User: How can a helical minibinder cover a protein surface that mixes greasy side chains with charges and exposed backbone? The target is a MoaD/ThiS family protein from a Candidatus Bathyarchaeota archaeon.

Target sequence: MKVKVRVFGRLIDIFGNELEMELEPNAKMRDLLAKLREKTLSLEEEALNRYERDEPELTILLNGRNIHVLKKLETPLKDGDTVVLLPPVIGG

Starting binder: SEEEELRDFIEFATRNMRQFVEVMRERGESEEAIEKELRNFIDTMMEAFRELMKALEEERRARQQ

Predicted complex (target, then binder):
């Protein structure tokens, strides 16, 4: 299946503002994040690791919906989904 | 509720936009670069909002059938 990913912040320098990801059938949000990490590790980039390690509230939207109101990292993905990755908002 | 989800989306997008500008200024980005990133963010949020509205409309129609 294919999903569209849009990212902001330093990840734009690595991926551009939009990319397509090819995933296994029945993939979940955690599988998407793992695949993104694989791409950055081939370039030895730490930007994605900082979002996972230093920022406890990385915001992920699936088709406009925050995954916190879905199943978080266990949220299933479908062909044609759009995922937006946003840095956390400090201070509210 | 659907109203709360829409309100949360707008508040989140607004707060993120403000923080983006502040962070980019701290890093010394040019005003041109800030404007470009802000435009990309707004376009993405508008598309995401349209997707959300579409999903909510489909749910409403399904309930009326």
């Amino acid at each position: 299946m294919k999903v569209k990913v849009r990212v902001f912040g330093r990840l734009i320098d690595i991926f551009g503002n939009e990319l397509e990801m090819e995933l296994e059938p029945n993939a979940k949000m955690r599988d998407l994040l793992a695949k993104l990490r694989e791409k950055t590790l081939s370039l030895e980039e730490e930007a994605l690791n900082r979002y996972e390690r230093d920022e406890p509230e990385l915001t992920i939207l699936l088709n406009g919906r925050n995954i916190h109101v879905l199943k978080k990292l266990e949220t299933p993905l479908k062909d044609g989904d759009t995922v937006v990755l946003l840095p956390p908002v400090i201070g509210g | 509720s659907e109203e709360e989800e829409l309100r949360d989306f707008i508040e989140f997008a607004t707060r993120n936009m403000r923080q983006f500008v502040e962070v980019m200024r701290e890093r010394g980005e040019s005003e041109e670069a800030i404007e470009k990133e802000l435009r990309n963010f707004i376009d993405t949020m508008m598309e995401a909002f349209r997707e959300l509205m579409k999903a909510l409309e489909e749910e409403r129609r399904a309930r009326q059938q």

Advisor: It has to bury nonpolar surface without leaving polar groups stranded, cut off from water and lacking partners. Every structure and outcome here is computed, and none is measured. Each mutation is made in the working design, the best binder so far, and compared with it.

User: What does p.Glu47Gln do? Glu47, in the binder's second helix, forms a salt bridge with target Arg6.

Advisor: The prediction is essentially unchanged, so the starting binder remains the working design. Gln47 only grazes Arg6, which suggests that this bridge contributes little.

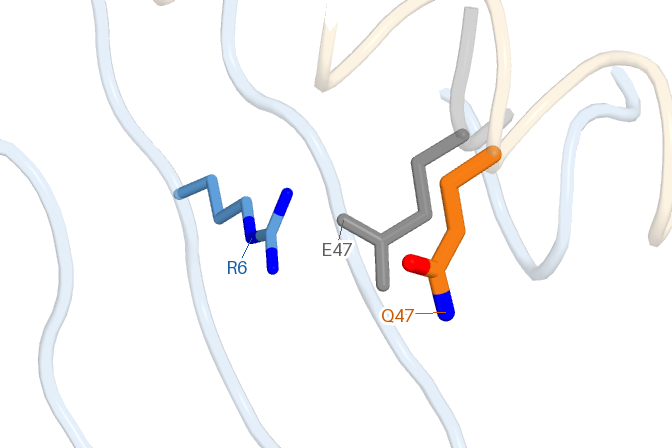
The p.Glu47Gln site beside target Arg6, with the old side chain gray, the new one orange and target residues blue. Throughout, dashed lines are the polar contacts of just the one model drawn; some don't hold up in repeat predictions, and the text doesn't count them.

User: What about p.Val23Tyr? Val23, in the first helix, has no consistent contact with the target.

Advisor: That brings a predicted gain and becomes the working design. Tyr23 lies against target Gly9 and Arg10 and hydrogen-bonds to Asp13, probably because its ring and hydroxyl span a gap that valine cannot. Nearby, binder Phe20 now meets target Gly9 and Ile12, and binder Gln19 trades contact with target Val89 for a hydrogen bond to the Pro88 backbone.

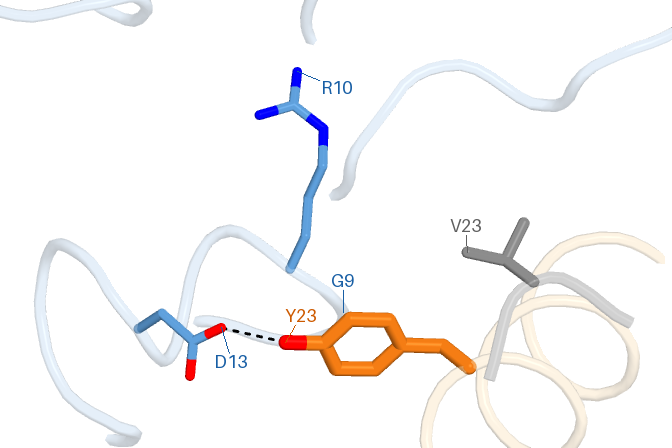
Close-up of p.Val23Tyr with target Gly9, Arg10 and Asp13.

User: In the second helix, Met45 rests against target Leu86. How does p.Met45Leu fare?

Advisor: It is a predicted loss. Leu45 makes no lasting target contact, and binder Gln19 loses its backbone hydrogen bond, although binder Phe41 now touches Leu86. Methionine's longer, unbranched chain probably reaches surface that leucine misses.

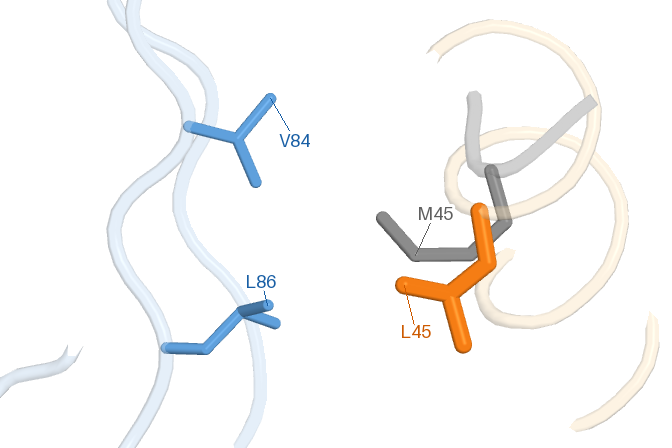
Position 45 in p.Met45Leu, with target Val84 and Leu86.

User: Phe9, in the first helix, only brushes target Leu61 and Gly64. What happens with p.Phe9Glu?

Advisor: A large predicted loss follows, and the binder can no longer be placed reliably on the target. A carboxylate may be costly beside this uncharged patch, and the ring may matter more than its light contacts imply.

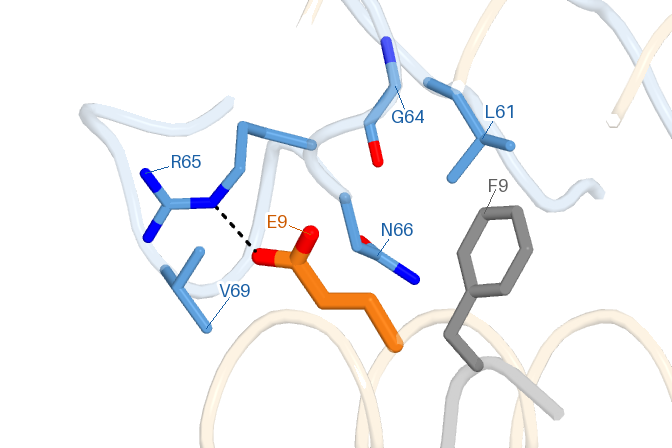
The p.Phe9Glu site with target Leu61, Gly64, Arg65, Asn66 and Val69.

User: And p.Asn40Asp? Asn40, in the second helix, touches target Phe8 and hydrogen-bonds to target Asn17.

Advisor: The result is a predicted gain, and the working design now carries it along with Tyr23. Asp40 stays against Phe8 and forms a salt bridge with target Arg6, while binder Glu47 loses its own. Position 40 seems the better place from which to pair with that arginine.

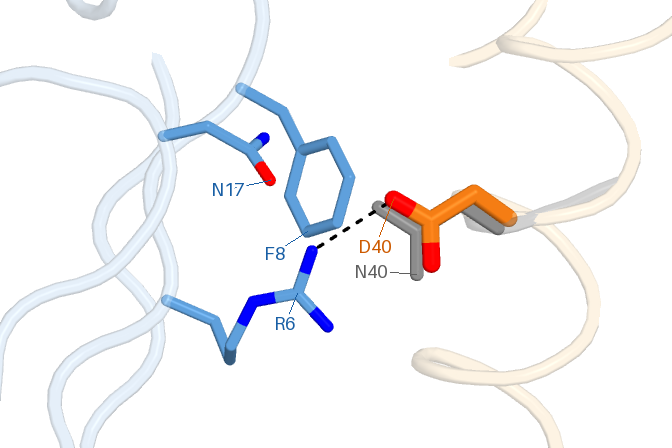
Close-up of p.Asn40Asp with target Arg6, Phe8 and Asn17.

User: Early in the first helix, Glu5 pairs with target Arg65 and touches Val69. What comes of p.Glu5Asp?

Advisor: The predicted loss is large, with no dependable bound arrangement. Aspartate keeps the charge but is a carbon shorter, so reach may be needed as well.

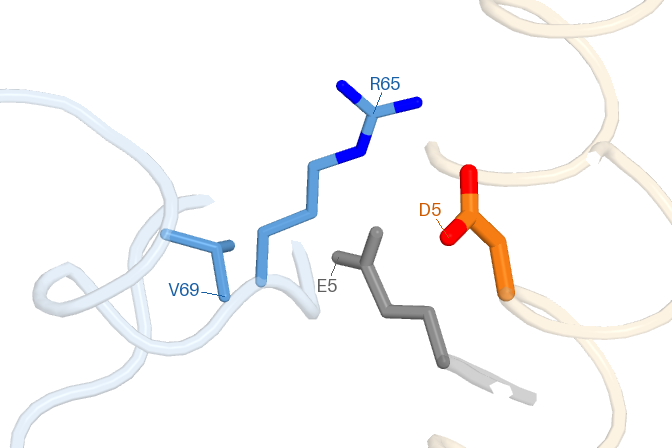
The p.Glu5Asp site with target Arg65 and Val69.

User: What about p.Glu5Arg, replacing that same partner of Arg65 and Val69?

Advisor: This too gives a large predicted loss and leaves the binder's placement uncertain. Arginine has length but would put a positive charge beside target Arg65. Together, the two mutations suggest that this position needs both glutamate's charge and its length.

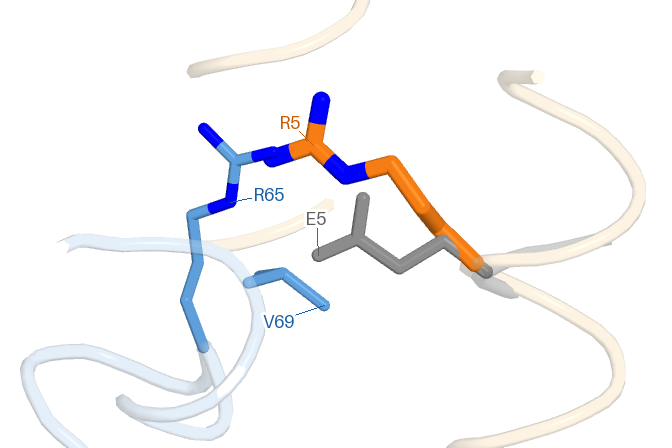
The p.Glu5Arg variant laid onto the earlier design's pose, with target Arg65 and Val69.

User: Asn16, in the first helix, touches target Leu86 and hydrogen-bonds to the backbone of Pro87. How does p.Asn16His compare?

Advisor: It comes out as a predicted loss. His16 contacts target Thr59, Leu86 and Val89 but lacks the hydrogen bond. Elsewhere, binder Glu5 loses its bridge to Arg65 and binder Met45 leaves Leu86. The bulkier ring may shift the binder enough to spoil contacts some distance away.

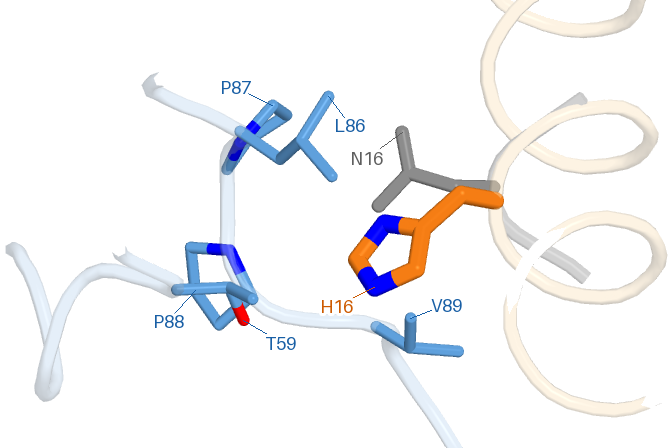
Close-up of p.Asn16His with target Thr59, Leu86, Pro87, Pro88 and Val89.

User: What does p.Ala55Thr do? Ala55, in the second helix, makes only glancing contact with target Arg65.

Advisor: The models show a predicted loss. Thr55 touches Arg65 just as lightly, so the contacts offer no explanation. One possibility is that threonine, branched close to the backbone, suits a helix less well than alanine.

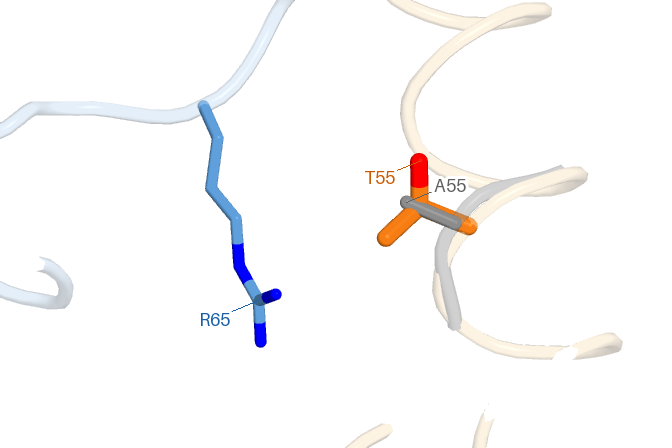
The p.Ala55Thr site beside target Arg65.

User: Back at Phe9, with its light touch on target Leu61 and Gly64, what about p.Phe9Met?

Advisor: That is a predicted loss, though milder than with glutamate. Met9 does settle against Leu61, so closer contact is not enough. Nonpolar character probably softens the loss, while the aromatic ring may supply a shape or support within the binder that neither replacement provides.

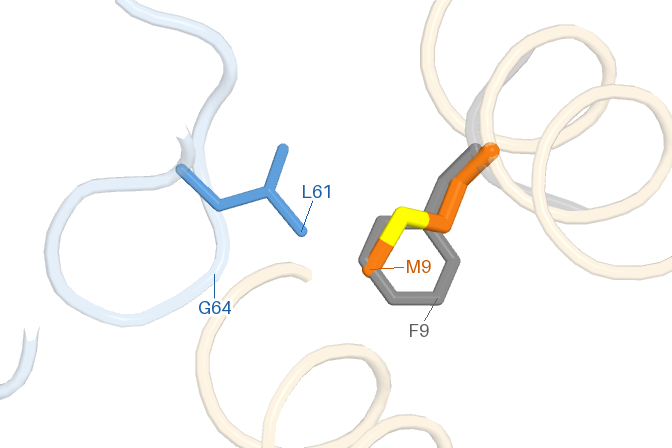
Position 9 in p.Phe9Met, with target Leu61 and Gly64.

User: Asp40 bridges to target Arg6 and lies against Phe8. What is the effect of p.Asp40Val?

Advisor: A predicted loss results. Val40 keeps the contact with Phe8 but cannot form the salt bridge, which supports the idea that charge underlies aspartate's advantage.

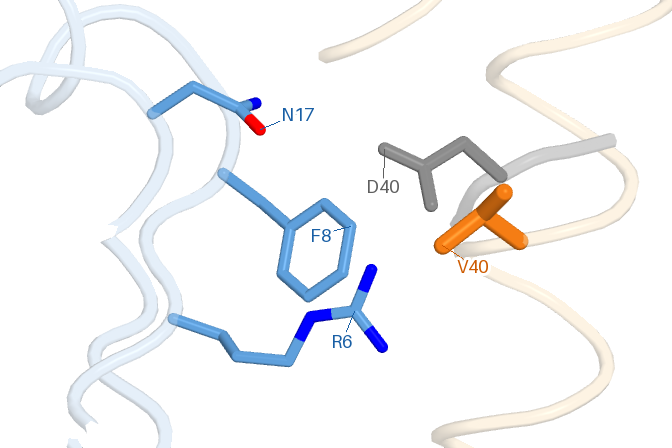
Close-up of p.Asp40Val with target Arg6, Phe8 and Asn17.

User: And p.Asp40Ala, at the same spot by Arg6 and Phe8?

Advisor: Here the predicted loss is large. Ala40 hardly reaches either residue, and binder Gln19 loses its hydrogen bond to target Pro88. The series suggests two jobs at position 40: asparagine and valine cover Phe8, aspartate also pairs with Arg6, and alanine does neither.

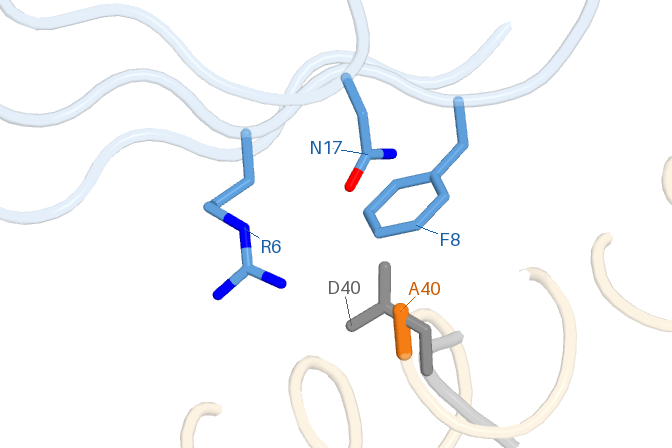
Close-up of p.Asp40Ala with target Arg6, Phe8 and Asn17.

User: One turn along, Thr44 hydrogen-bonds to target Arg6 and nestles against both Arg6 and Phe8. What about p.Thr44Ser?

Advisor: It produces a large predicted loss. Ser44 retains the hydrogen bond and the Phe8 contact but no longer fits snugly against Arg6. Threonine's methyl group probably fills space and steadies the hydroxyl, though the visible change is small for so large an effect.

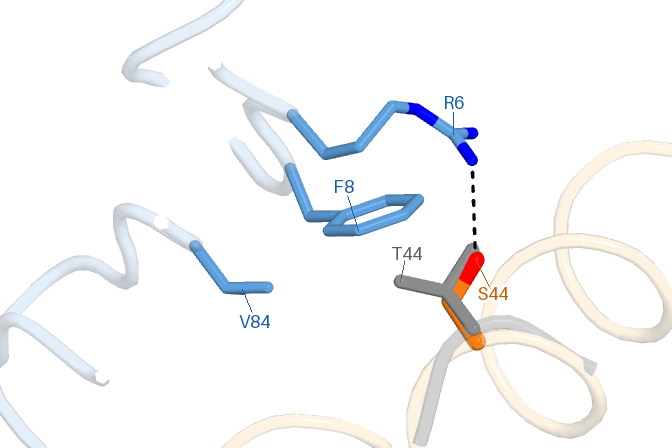
The p.Thr44Ser site with target Arg6, Phe8 and Val84.

User: Binder Phe12, in the first helix, contacts target Thr59, Leu86 and Val89. How does p.Phe12Ile fare?

Advisor: A large predicted gain makes this the working design, with Tyr23 and Asp40 retained. Binder Ile12 keeps only the Thr59 contact, binder Met45 now reaches target Leu61, and binder Asn16 loses its hydrogen bond to Pro87. The contacts alone do not explain a gain of this size. Perhaps the smaller side chain lets the helices sit more comfortably on the target.

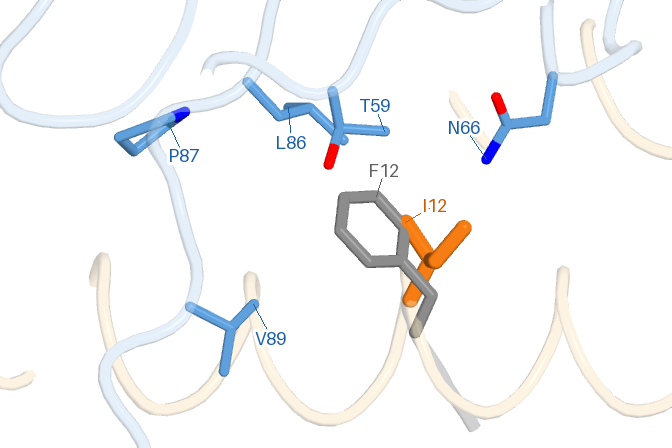
Close-up of p.Phe12Ile with target Thr59, Asn66, Leu86, Pro87 and Val89.

User: Ile42, in the second helix, makes no regular contact with the target. What does p.Ile42Arg do?

Advisor: There is no appreciable predicted change, and the working design keeps Ile42. Arg42 also stays clear of the target, which probably explains the tolerance. Binder Phe9 moves against target Leu61 without evident benefit.

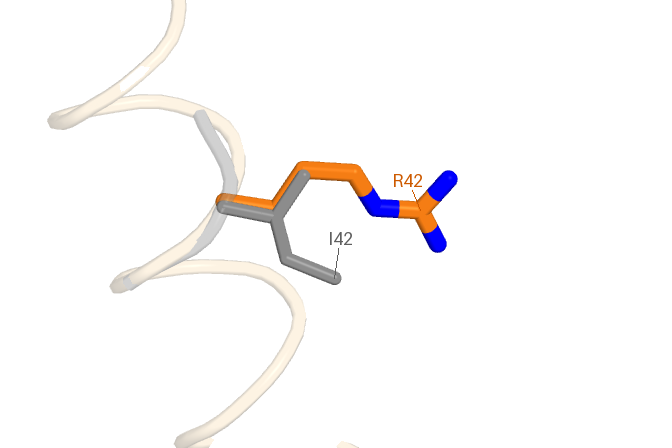
The p.Ile42Arg site, with no target residue close enough to be drawn.

User: What about p.Phe20His? Phe20, in the first helix, covers target Phe8, Gly9 and Ile12.

Advisor: The outcome is a predicted loss. His20 hydrogen-bonds to the Gly9 backbone but gives up the nonpolar contacts. That bond apparently cannot make up for a larger, greasier ring covering this patch.

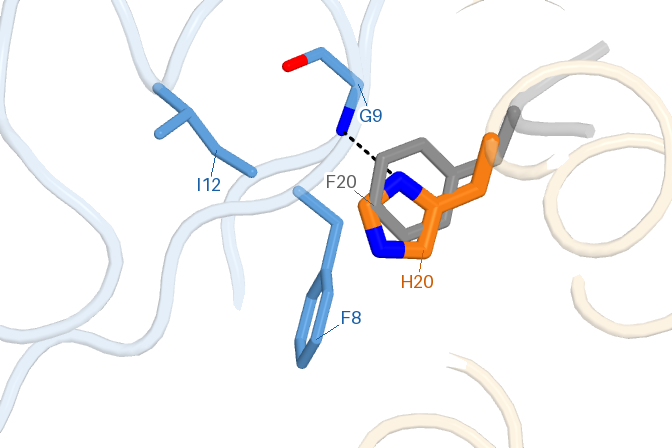
Position 20 in p.Phe20His, with target Phe8, Gly9 and Ile12.

User: Leu52, in the second helix, lies against target Gly64 and Arg65. What happens with p.Leu52Glu?

Advisor: It leads to a large predicted loss, with no trustworthy placement of the binder. Although a nearby arginine might seem to invite an acid, leucine probably covers the loop backbone and the hydrocarbon part of Arg65. A carboxylate there could lose its water without reaching the charged tip.

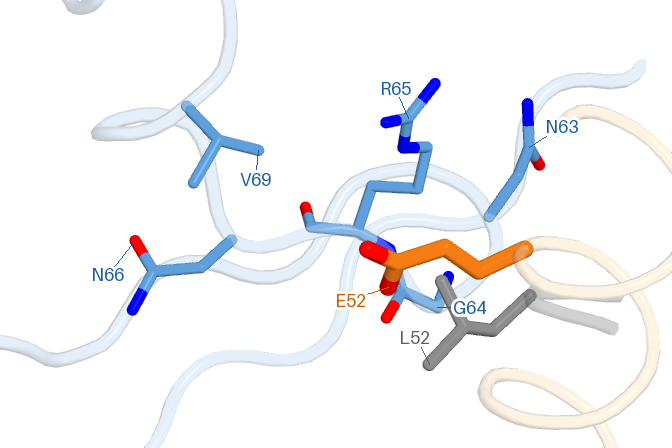
The p.Leu52Glu variant laid onto the earlier design's pose, with target Asn63, Gly64, Arg65, Asn66 and Val69.

User: Which design is best overall, and what does this target want from a binder?

Advisor: The best is p.Phe12Ile + p.Val23Tyr + p.Asn40Asp, a large predicted gain over the start, with a confidently modelled interface.

Final binder: SEEEELRDFIEIATRNMRQFVEYMRERGESEEAIEKELRDFIDTMMEAFRELMKALEEERRARQQ

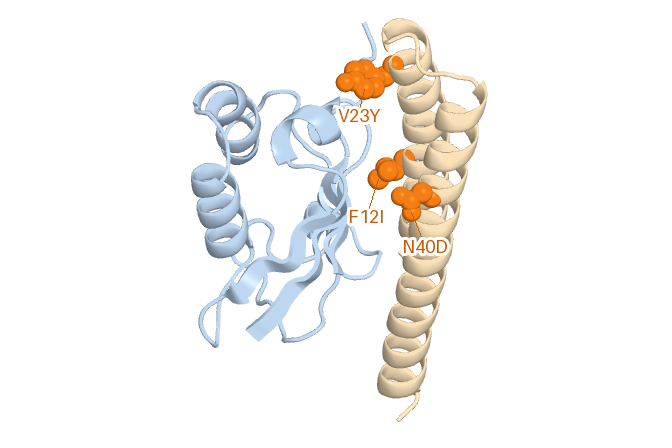
The whole final complex, with the target pale blue, the binder pale orange and side chains that differ from the start as orange spheres.

The predictions favor well-placed acids for two target arginines: binder Asp40 for Arg6 and the longer Glu5 for Arg65, which also pairs with binder Glu59. Beside Asp40, they favor Thr44, offering both a hydroxyl and a methyl group near target Arg6 and Phe8.

Along the target stretch from Phe8 to Asp13, they favor aromatic rings, with binder Phe20 providing nonpolar cover and Tyr23 adding a hydrogen bond. Across the target's strands, they prefer the compact binder Ile12 at Thr59, the small amide of Asn16 at Leu86 and the long Met45 at Leu61. The target loop around Gly64 is best matched by binder Phe9 and Leu52, with Ala55 left small.

The predictions argue against acids at binder positions 9 and 52, a shorter or positive side chain at 5, histidine at 16 or 20, and trimming 40 or 44, while 42 and 47 tolerate the mutations tried. Throughout, fit appears to matter more than simply adding contacts.